Engineer: The surface this nanobody covers is a short helix with exposed aromatic side chains, some neighbouring strands and acidic loops, all on a glyoxalase-like domain-containing protein from Actinomycetes.

The target sequence is: MGLRVDLTLDTRDAVTLAAFWKLALGYEDEPPPAPFTTRDEWVASFGEDPDDAGGGGAWLRDPAGAGPRLVLLDVPEPKVAKNRLHLDIRVAAGPDPWQGITAKADELVAAGGSVQQVYPGHHIVMTDPEGNEFCVGN

The starting nanobody is: QVQLVESGGGLVQAGGSLRLSCVVSGSVTRILSMGWYRQAPGKQRELVAAIRLITGIEYVDSVKGRFTISKDNAKKTVYLQMNSLKPEDTADYFCNLALYGGEREDVWGQGTQVTVSS

Structure prediction before any mutation:
Amino acid sequence: MGLRVDLTLDTRDAVTLAAFWKLALGYEDEPPPAPFTTRDEWVASFGEDPDDAGGGGAWLRDPAGAGPRLVLLDVPEPKVAKNRLHLDIRVAAGPDPWQGITAKADELVAAGGSVQQVYPGHHIVMTDPEGNEFCVGN
Amino acid sequence: QVQLVESGGGLVQAGGSLRLSCVVSGSVTRILSMGWYRQAPGKQRELVAAIRLITGIEYVDSVKGRFTISKDNAKKTVYLQMNSLKPEDTADYFCNLALYGGEREDVWGQGTQVTVSS
């Protein structure tokens, strides 16, 4: 028996970040517990102001069941400093590992991410659409 | 100011059923979980069941299949349906809201006593 780890990332726009992180991780939406049919409905049940900026969320899961759940929760507080925890996306090793890393980074830029620093042959530091730092490597 | 008022406790024979209610009054946002805890004399307070924003619905093993937590958003009420009650379920039962964001303390109810006689 072991501990299970879920990741929660606070955001100002869970809808936008969910689209990005599903692509980045190959994750899919996790449906809410019955009888709820949408995550908006689920989140609304946890407060009386469902239309406030802090009322949305997204639950993302690894369809292979290997990686941790990633939960995106709308909060009113903006990001004000560098995150002290970030994700490292490890691209599967191939005959040209650097090409795999750059191809993934290009895909993520097209999806709304940004390149912050390139370490050729090694890894790329990126941010998601809200400025959360993460890395792409192998 | 948020307040929690429990009701529905009482004396019941083993094998019986009770339904606890927890009415949430006041304005509250960013609830992390809503749940029921219990405390028997001389014991630590323990989780019974929770509806958690992140992980969904959770039960302690000893009540799985017998207890059901639910809520009615329109009535702002959290329920605990307790079936097949056992003497070891005897305890004070407390409703709890855990909040997230900022420095926000949990909200607790005053409790309702459940006594299960053999």

How does it sit?

Analyst: Every structure and binding outcome here is a prediction, with no measured affinity behind it. CDR1 and CDR2 gather around the target's helix at Trp42 and Phe46, and CDR2 reaches the strand residues Trp59, Val71 and Leu73. Numbering is sequential along each chain, with no antibody scheme.

Engineer: With that design as the reference, what happens with R52S and I57T together in CDR2?

Analyst: The binder's Arg52 only grazes target Trp42 and Phe46, and its Ile57 has no lasting contact. The modelled interaction is about the same, so the reference stays. Ser52 grazes the same rings and Thr57 finds no partner, suggesting that neither original side chain contributes much here.

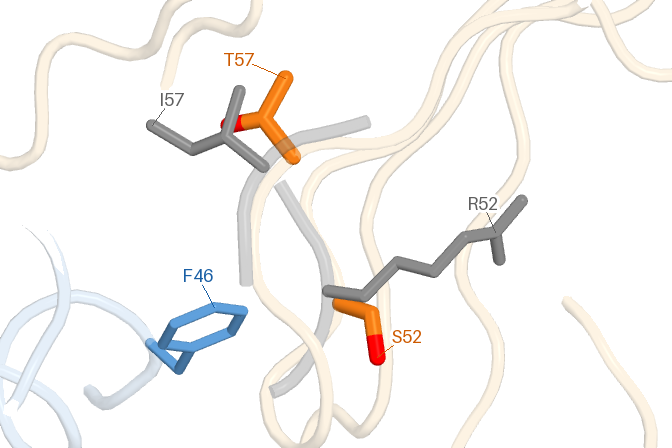
R52S and I57T near target Phe46, with old side chains gray, new ones orange and target residues blue. Throughout, dashed lines are the polar contacts of just the one model drawn; a bond that most other predictions lack is treated as absent in the text.

Engineer: What about D106N in CDR3?

Analyst: The binder's Asp106 makes no consistent contact with the target. Removing its charge leaves the modelled interaction essentially unchanged, and the edit is dropped. Asn106 is also unengaged, although some CDR1 contacts rearrange.

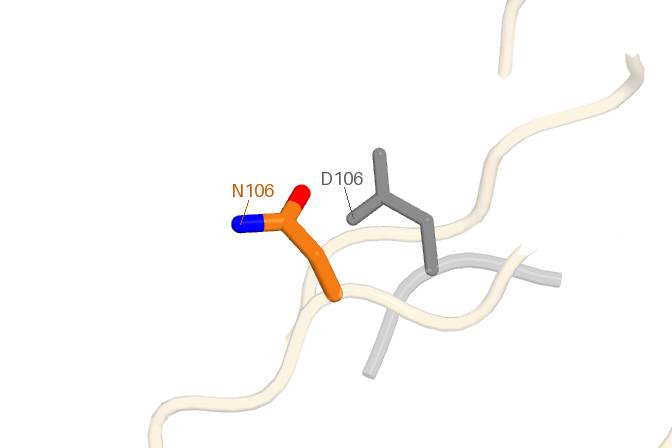
D106N, with no target residue near enough to draw.

Engineer: And E103L, in the same loop?

Analyst: The binder's Glu103 likewise has no regular partner. The modelled interaction holds level, and so the reference stands. Leu103 finds nothing to settle against, and a hydrophobic side chain presumably helps only where it can be buried.

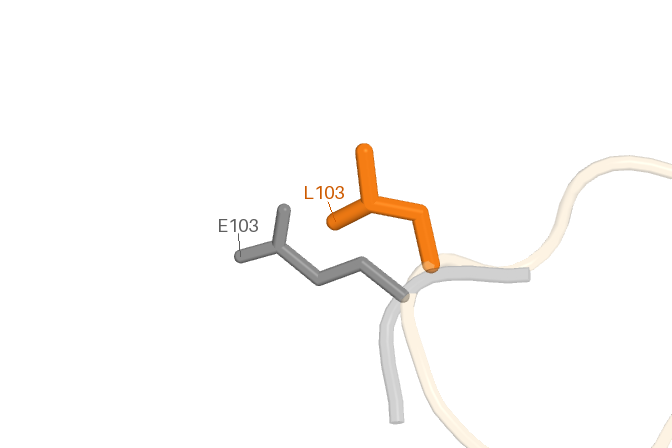
E103L, with the old binder laid onto the new pose and no target residue close enough to draw.

Engineer: How does I54Y fare in CDR2?

Analyst: The binder's Ile54 rests on target Val71 and Leu73, while its backbone hydrogen-bonds to Trp59. The modelled interaction gets weaker, and the mutant is set aside. It has no reliable pose to inspect, but a large ring may fit this patch of strands less well than a compact side chain.

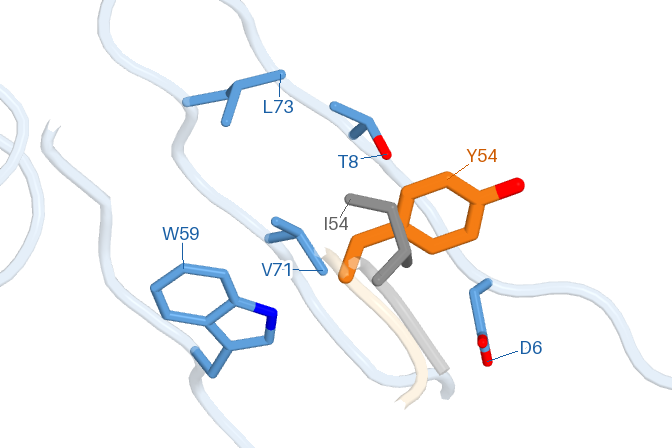
I54Y beside target Asp6, Thr8, Trp59, Val71 and Leu73.

Engineer: What does G56L do?

Analyst: The binder's Gly56 lightly brushes target Pro33 and Trp42. With leucine, the modelled interaction gets much weaker, so glycine stays. No dependable pose emerges. Glycine may permit a backbone turn that leucine resists, or there may be no room for a side chain.

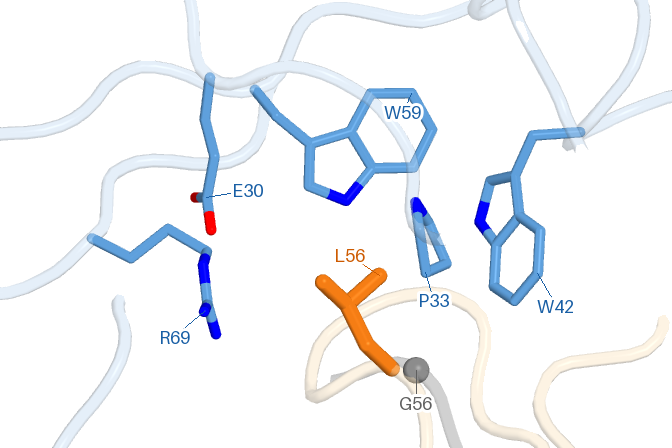
G56L with target Glu30, Pro33, Trp42, Trp59 and Arg69.

Engineer: And its neighbour, with T55R?

Analyst: The binder's Thr55 lies at the fringe of target Asp6 and Arg69. There is no real change in the modelled interaction or any replacement of the reference. Arg55 only skims Arg69 and forms no salt bridge with Asp6, so this position seems peripheral.

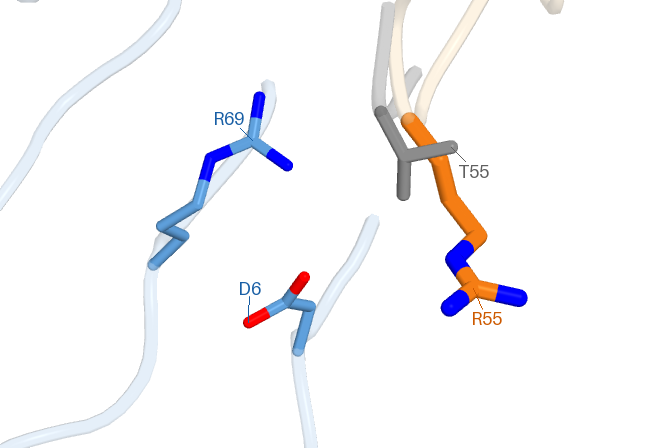
T55R near target Asp6 and Arg69.

Engineer: Over in CDR1, what comes of R30T?

Analyst: The binder's Arg30 lies against target Pro76 and forms a salt bridge with Glu77. The modelled interaction weakens, and arginine is kept. The mutant's pose is uncertain, but threonine plausibly lacks the reach and positive charge that suit this acidic loop.

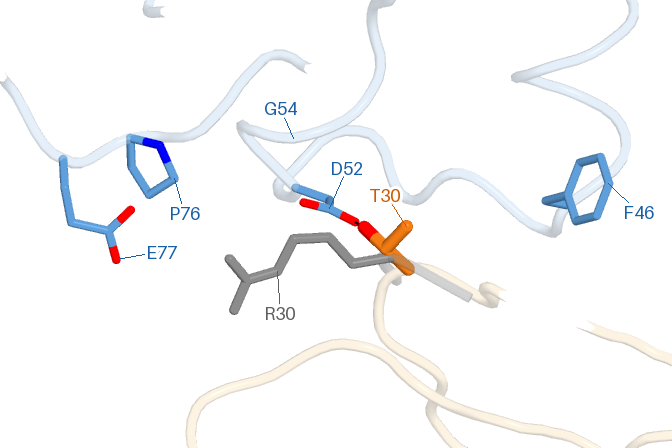
R30T with target Phe46, Asp52, Gly54, Pro76 and Glu77.

Engineer: What about M34F?

Analyst: The binder's Met34, also in CDR1, sits against target Phe46. The modelled interaction gets stronger, and this mutant becomes the reference. Phe34 meets the same residue, and a rigid aromatic ring may complement Phe46 better than flexible methionine. The gain comes despite losing the salt bridge from binder Lys76 to target Glu48.

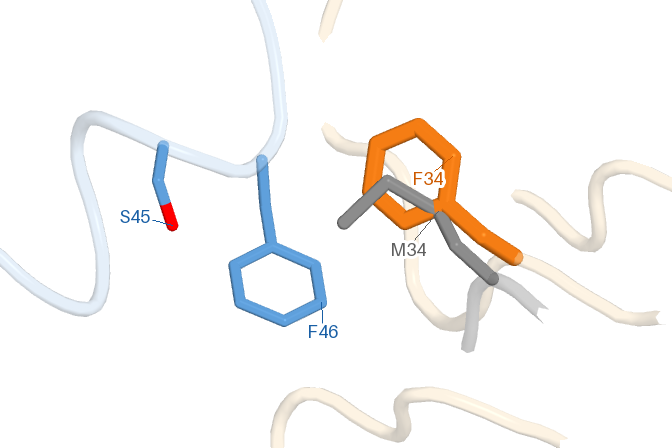
M34F beside target Ser45 and Phe46.

Engineer: On that background, how does L53M do?

Analyst: The binder's Leu53 nestles among target Val43, Phe46, Trp59 and Leu73, with its backbone hydrogen-bonded to Trp42. Methionine strengthens the modelled interaction and is carried forward. Met53 keeps those contacts except Leu73 and adds a backbone hydrogen bond to Trp59. CDR1 also shifts, with Val28 bonding to target Asp49 and Thr29 meeting Asp51. Methionine may fit the hydrophobic pocket more comfortably than leucine, though the contacts don't settle why.

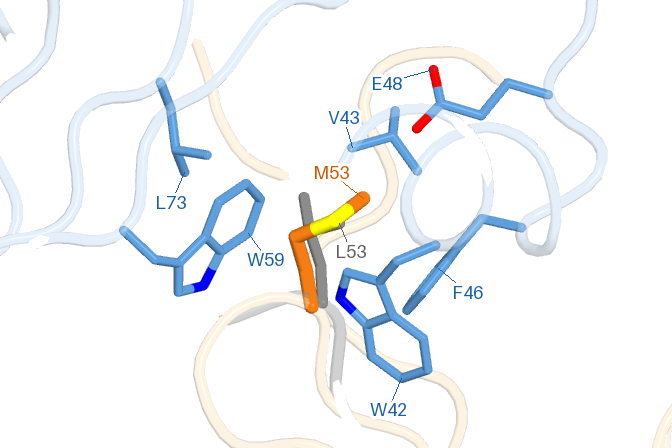
L53M among target Trp42, Val43, Phe46, Glu48, Trp59 and Leu73.

Engineer: What if T29I and I51L come together?

Analyst: In the reference, binder Thr29 touches target Asp51, and binder Ile51 leans on Phe46. The modelled interaction becomes far weaker, and both edits are discarded. There is no trustworthy pose. Isoleucine might suit the acidic loop poorly, or leucine's different branching might disturb CDR2, but their effects can't be separated.

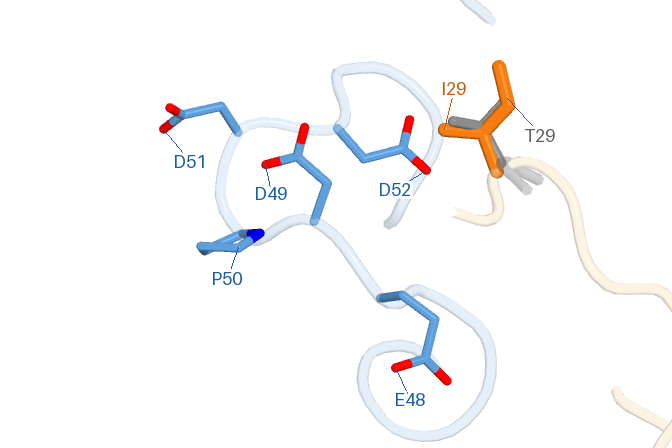
T29I beside target Glu48, Asp49, Pro50, Asp51 and Asp52.

Engineer: And I51Q paired with I54T?

Analyst: The binder's Ile51 contacts target Phe46, while Ile54 now rests on Val71, its backbone bonded to Trp59. This pair makes the modelled interaction stronger and becomes the reference. Gln51 lies along Trp42 and Phe46 and hydrogen-bonds to Ser45. Thr54 touches Val71 and Leu73, and its backbone bonds to Arg69. Binder Ile57 reaches Trp42, while Thr29 and Arg30 lose their contacts with target Asp51. Glutamine's polar tip and threonine's compact shape may both help, but neither can take the credit alone.

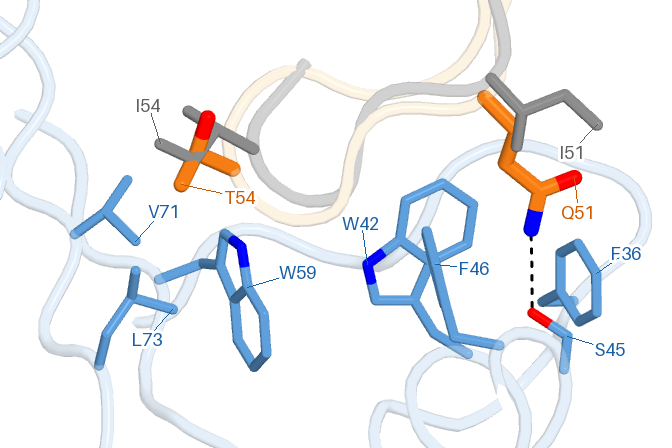
I51Q and I54T with target Phe36, Trp42, Ser45, Phe46, Trp59, Val71 and Leu73.

Engineer: Back in CDR3, what does Y100N do?

Analyst: The binder's Tyr100 now rests on target Val75. The modelled interaction stays much as it is, and tyrosine remains. Asn100 hardly reaches Val75, while binder Leu32 picks up Leu73. The ring's contact seems dispensable, or else compensated.

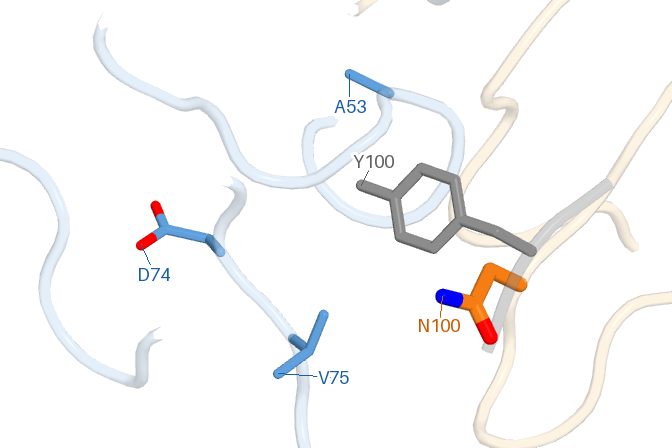
Y100N near target Ala53, Asp74 and Val75.

Engineer: How about M53I?

Analyst: In the current reference, binder Met53 presses against target Phe46 and Trp59, with backbone hydrogen bonds to Trp42 and Trp59. Isoleucine gives a comparable modelled interaction, so methionine stays. Ile53 preserves all of that and also touches Val43 and Leu73. The pocket apparently accepts more than one hydrophobic shape, and extra contacts need not bring a predicted gain.

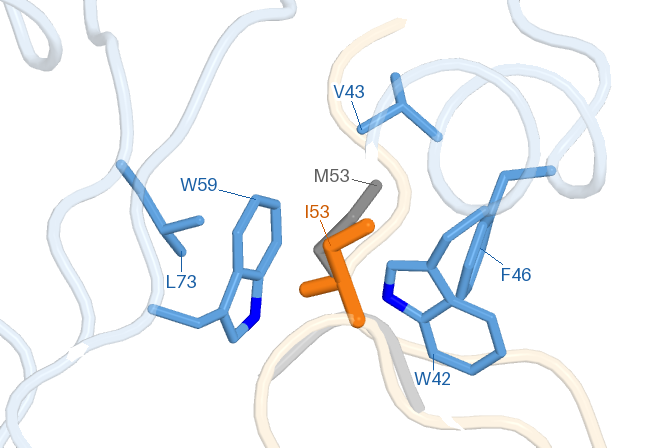
M53I among target Trp42, Val43, Phe46, Trp59 and Leu73.

Engineer: What happens with M53Q and Y100N together?

Analyst: The binder's Met53 has those same contacts with the target's aromatic residues, and Tyr100 rests on Val75. The modelled interaction gets much weaker, leaving the reference in place. Gln53 keeps Phe46 and the backbone bond to Trp59, but loses the bond to Trp42 and the packing against Trp59. Asn100 again just skims Val75. Since Y100N alone makes little difference, M53Q is the likely cause, perhaps because a polar amide is costly to bury there.

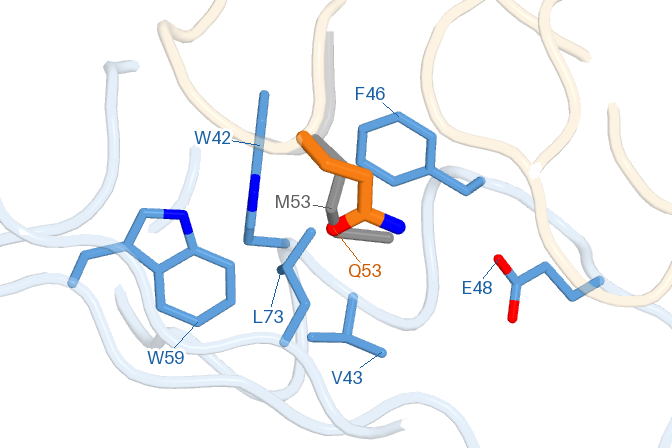
M53Q among target Trp42, Val43, Phe46, Glu48, Trp59 and Leu73.

Engineer: And T54Y?

Analyst: The binder's Thr54 sits on target Val71 and Leu73, its backbone bonded to Arg69. The result is a weaker modelled interaction, so threonine is retained. Tyr54 keeps those contacts, adds Trp59 and hydrogen-bonds to the backbone of target Gly56, so the contacts don't explain the loss. Tyrosine also does worse than isoleucine here, which suggests that its bulk is the problem.

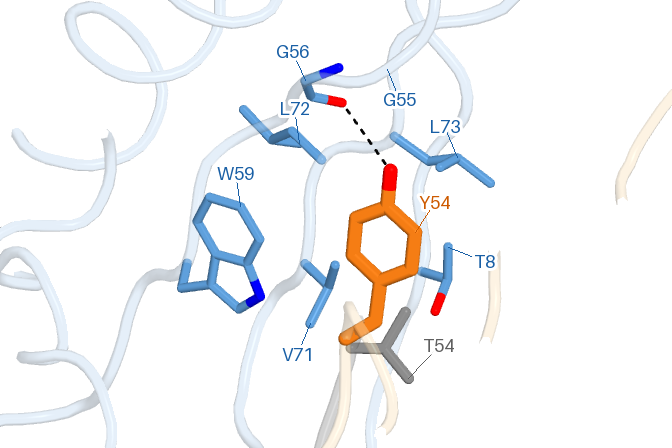
T54Y with target Thr8, Gly55, Gly56, Trp59, Val71, Leu72 and Leu73.

Engineer: Which design comes out best overall?

Analyst: The one carrying M34F, I51Q, L53M and I54T. Its modelled interaction is far stronger than the starting design's, with moderate confidence in the predicted interface.

Its sequence is: QVQLVESGGGLVQAGGSLRLSCVVSGSVTRILSFGWYRQAPGKQRELVAAQRMTTGIEYVDSVKGRFTISKDNAKKTVYLQMNSLKPEDTADYFCNLALYGGEREDVWGQGTQVTVSS

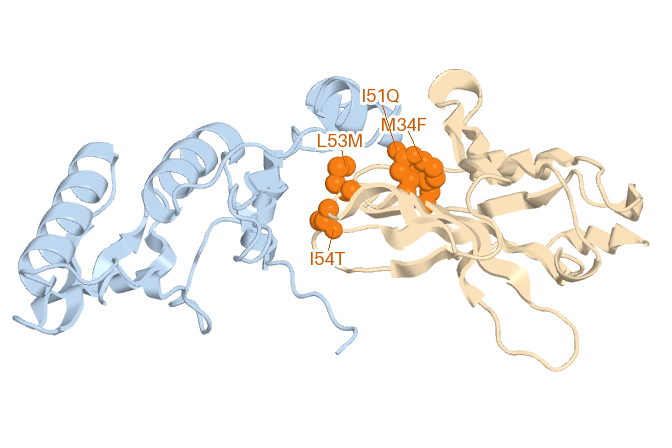
The whole final complex, with the target pale blue, the binder pale orange and side chains that differ from the start as orange spheres.

Engineer: So what does this target want from a binder?

Analyst: The predictions favor close packing around target Phe46, supplied by binder Ile31, Phe34, Gln51 and Met53. They favor an aromatic ring at binder position 34, and hydrophobic methionine or isoleucine at 53, where the backbone bonds to target Trp42 and Trp59. Gln51 and Thr54 are favored as a pair, with glutamine reaching target Ser45 and compact threonine covering Val71 and Leu73. Binder Gly56 is worth keeping, as is Arg30, though the evidence for arginine comes from the starting design.

They disfavor tyrosine at binder position 54, leucine at 56, threonine at 30, T29I combined with I51L, and probably a polar side chain at 53. The edits at 52, 55, 57, 100, 103 and 106 offer no predicted gain on the backgrounds tried.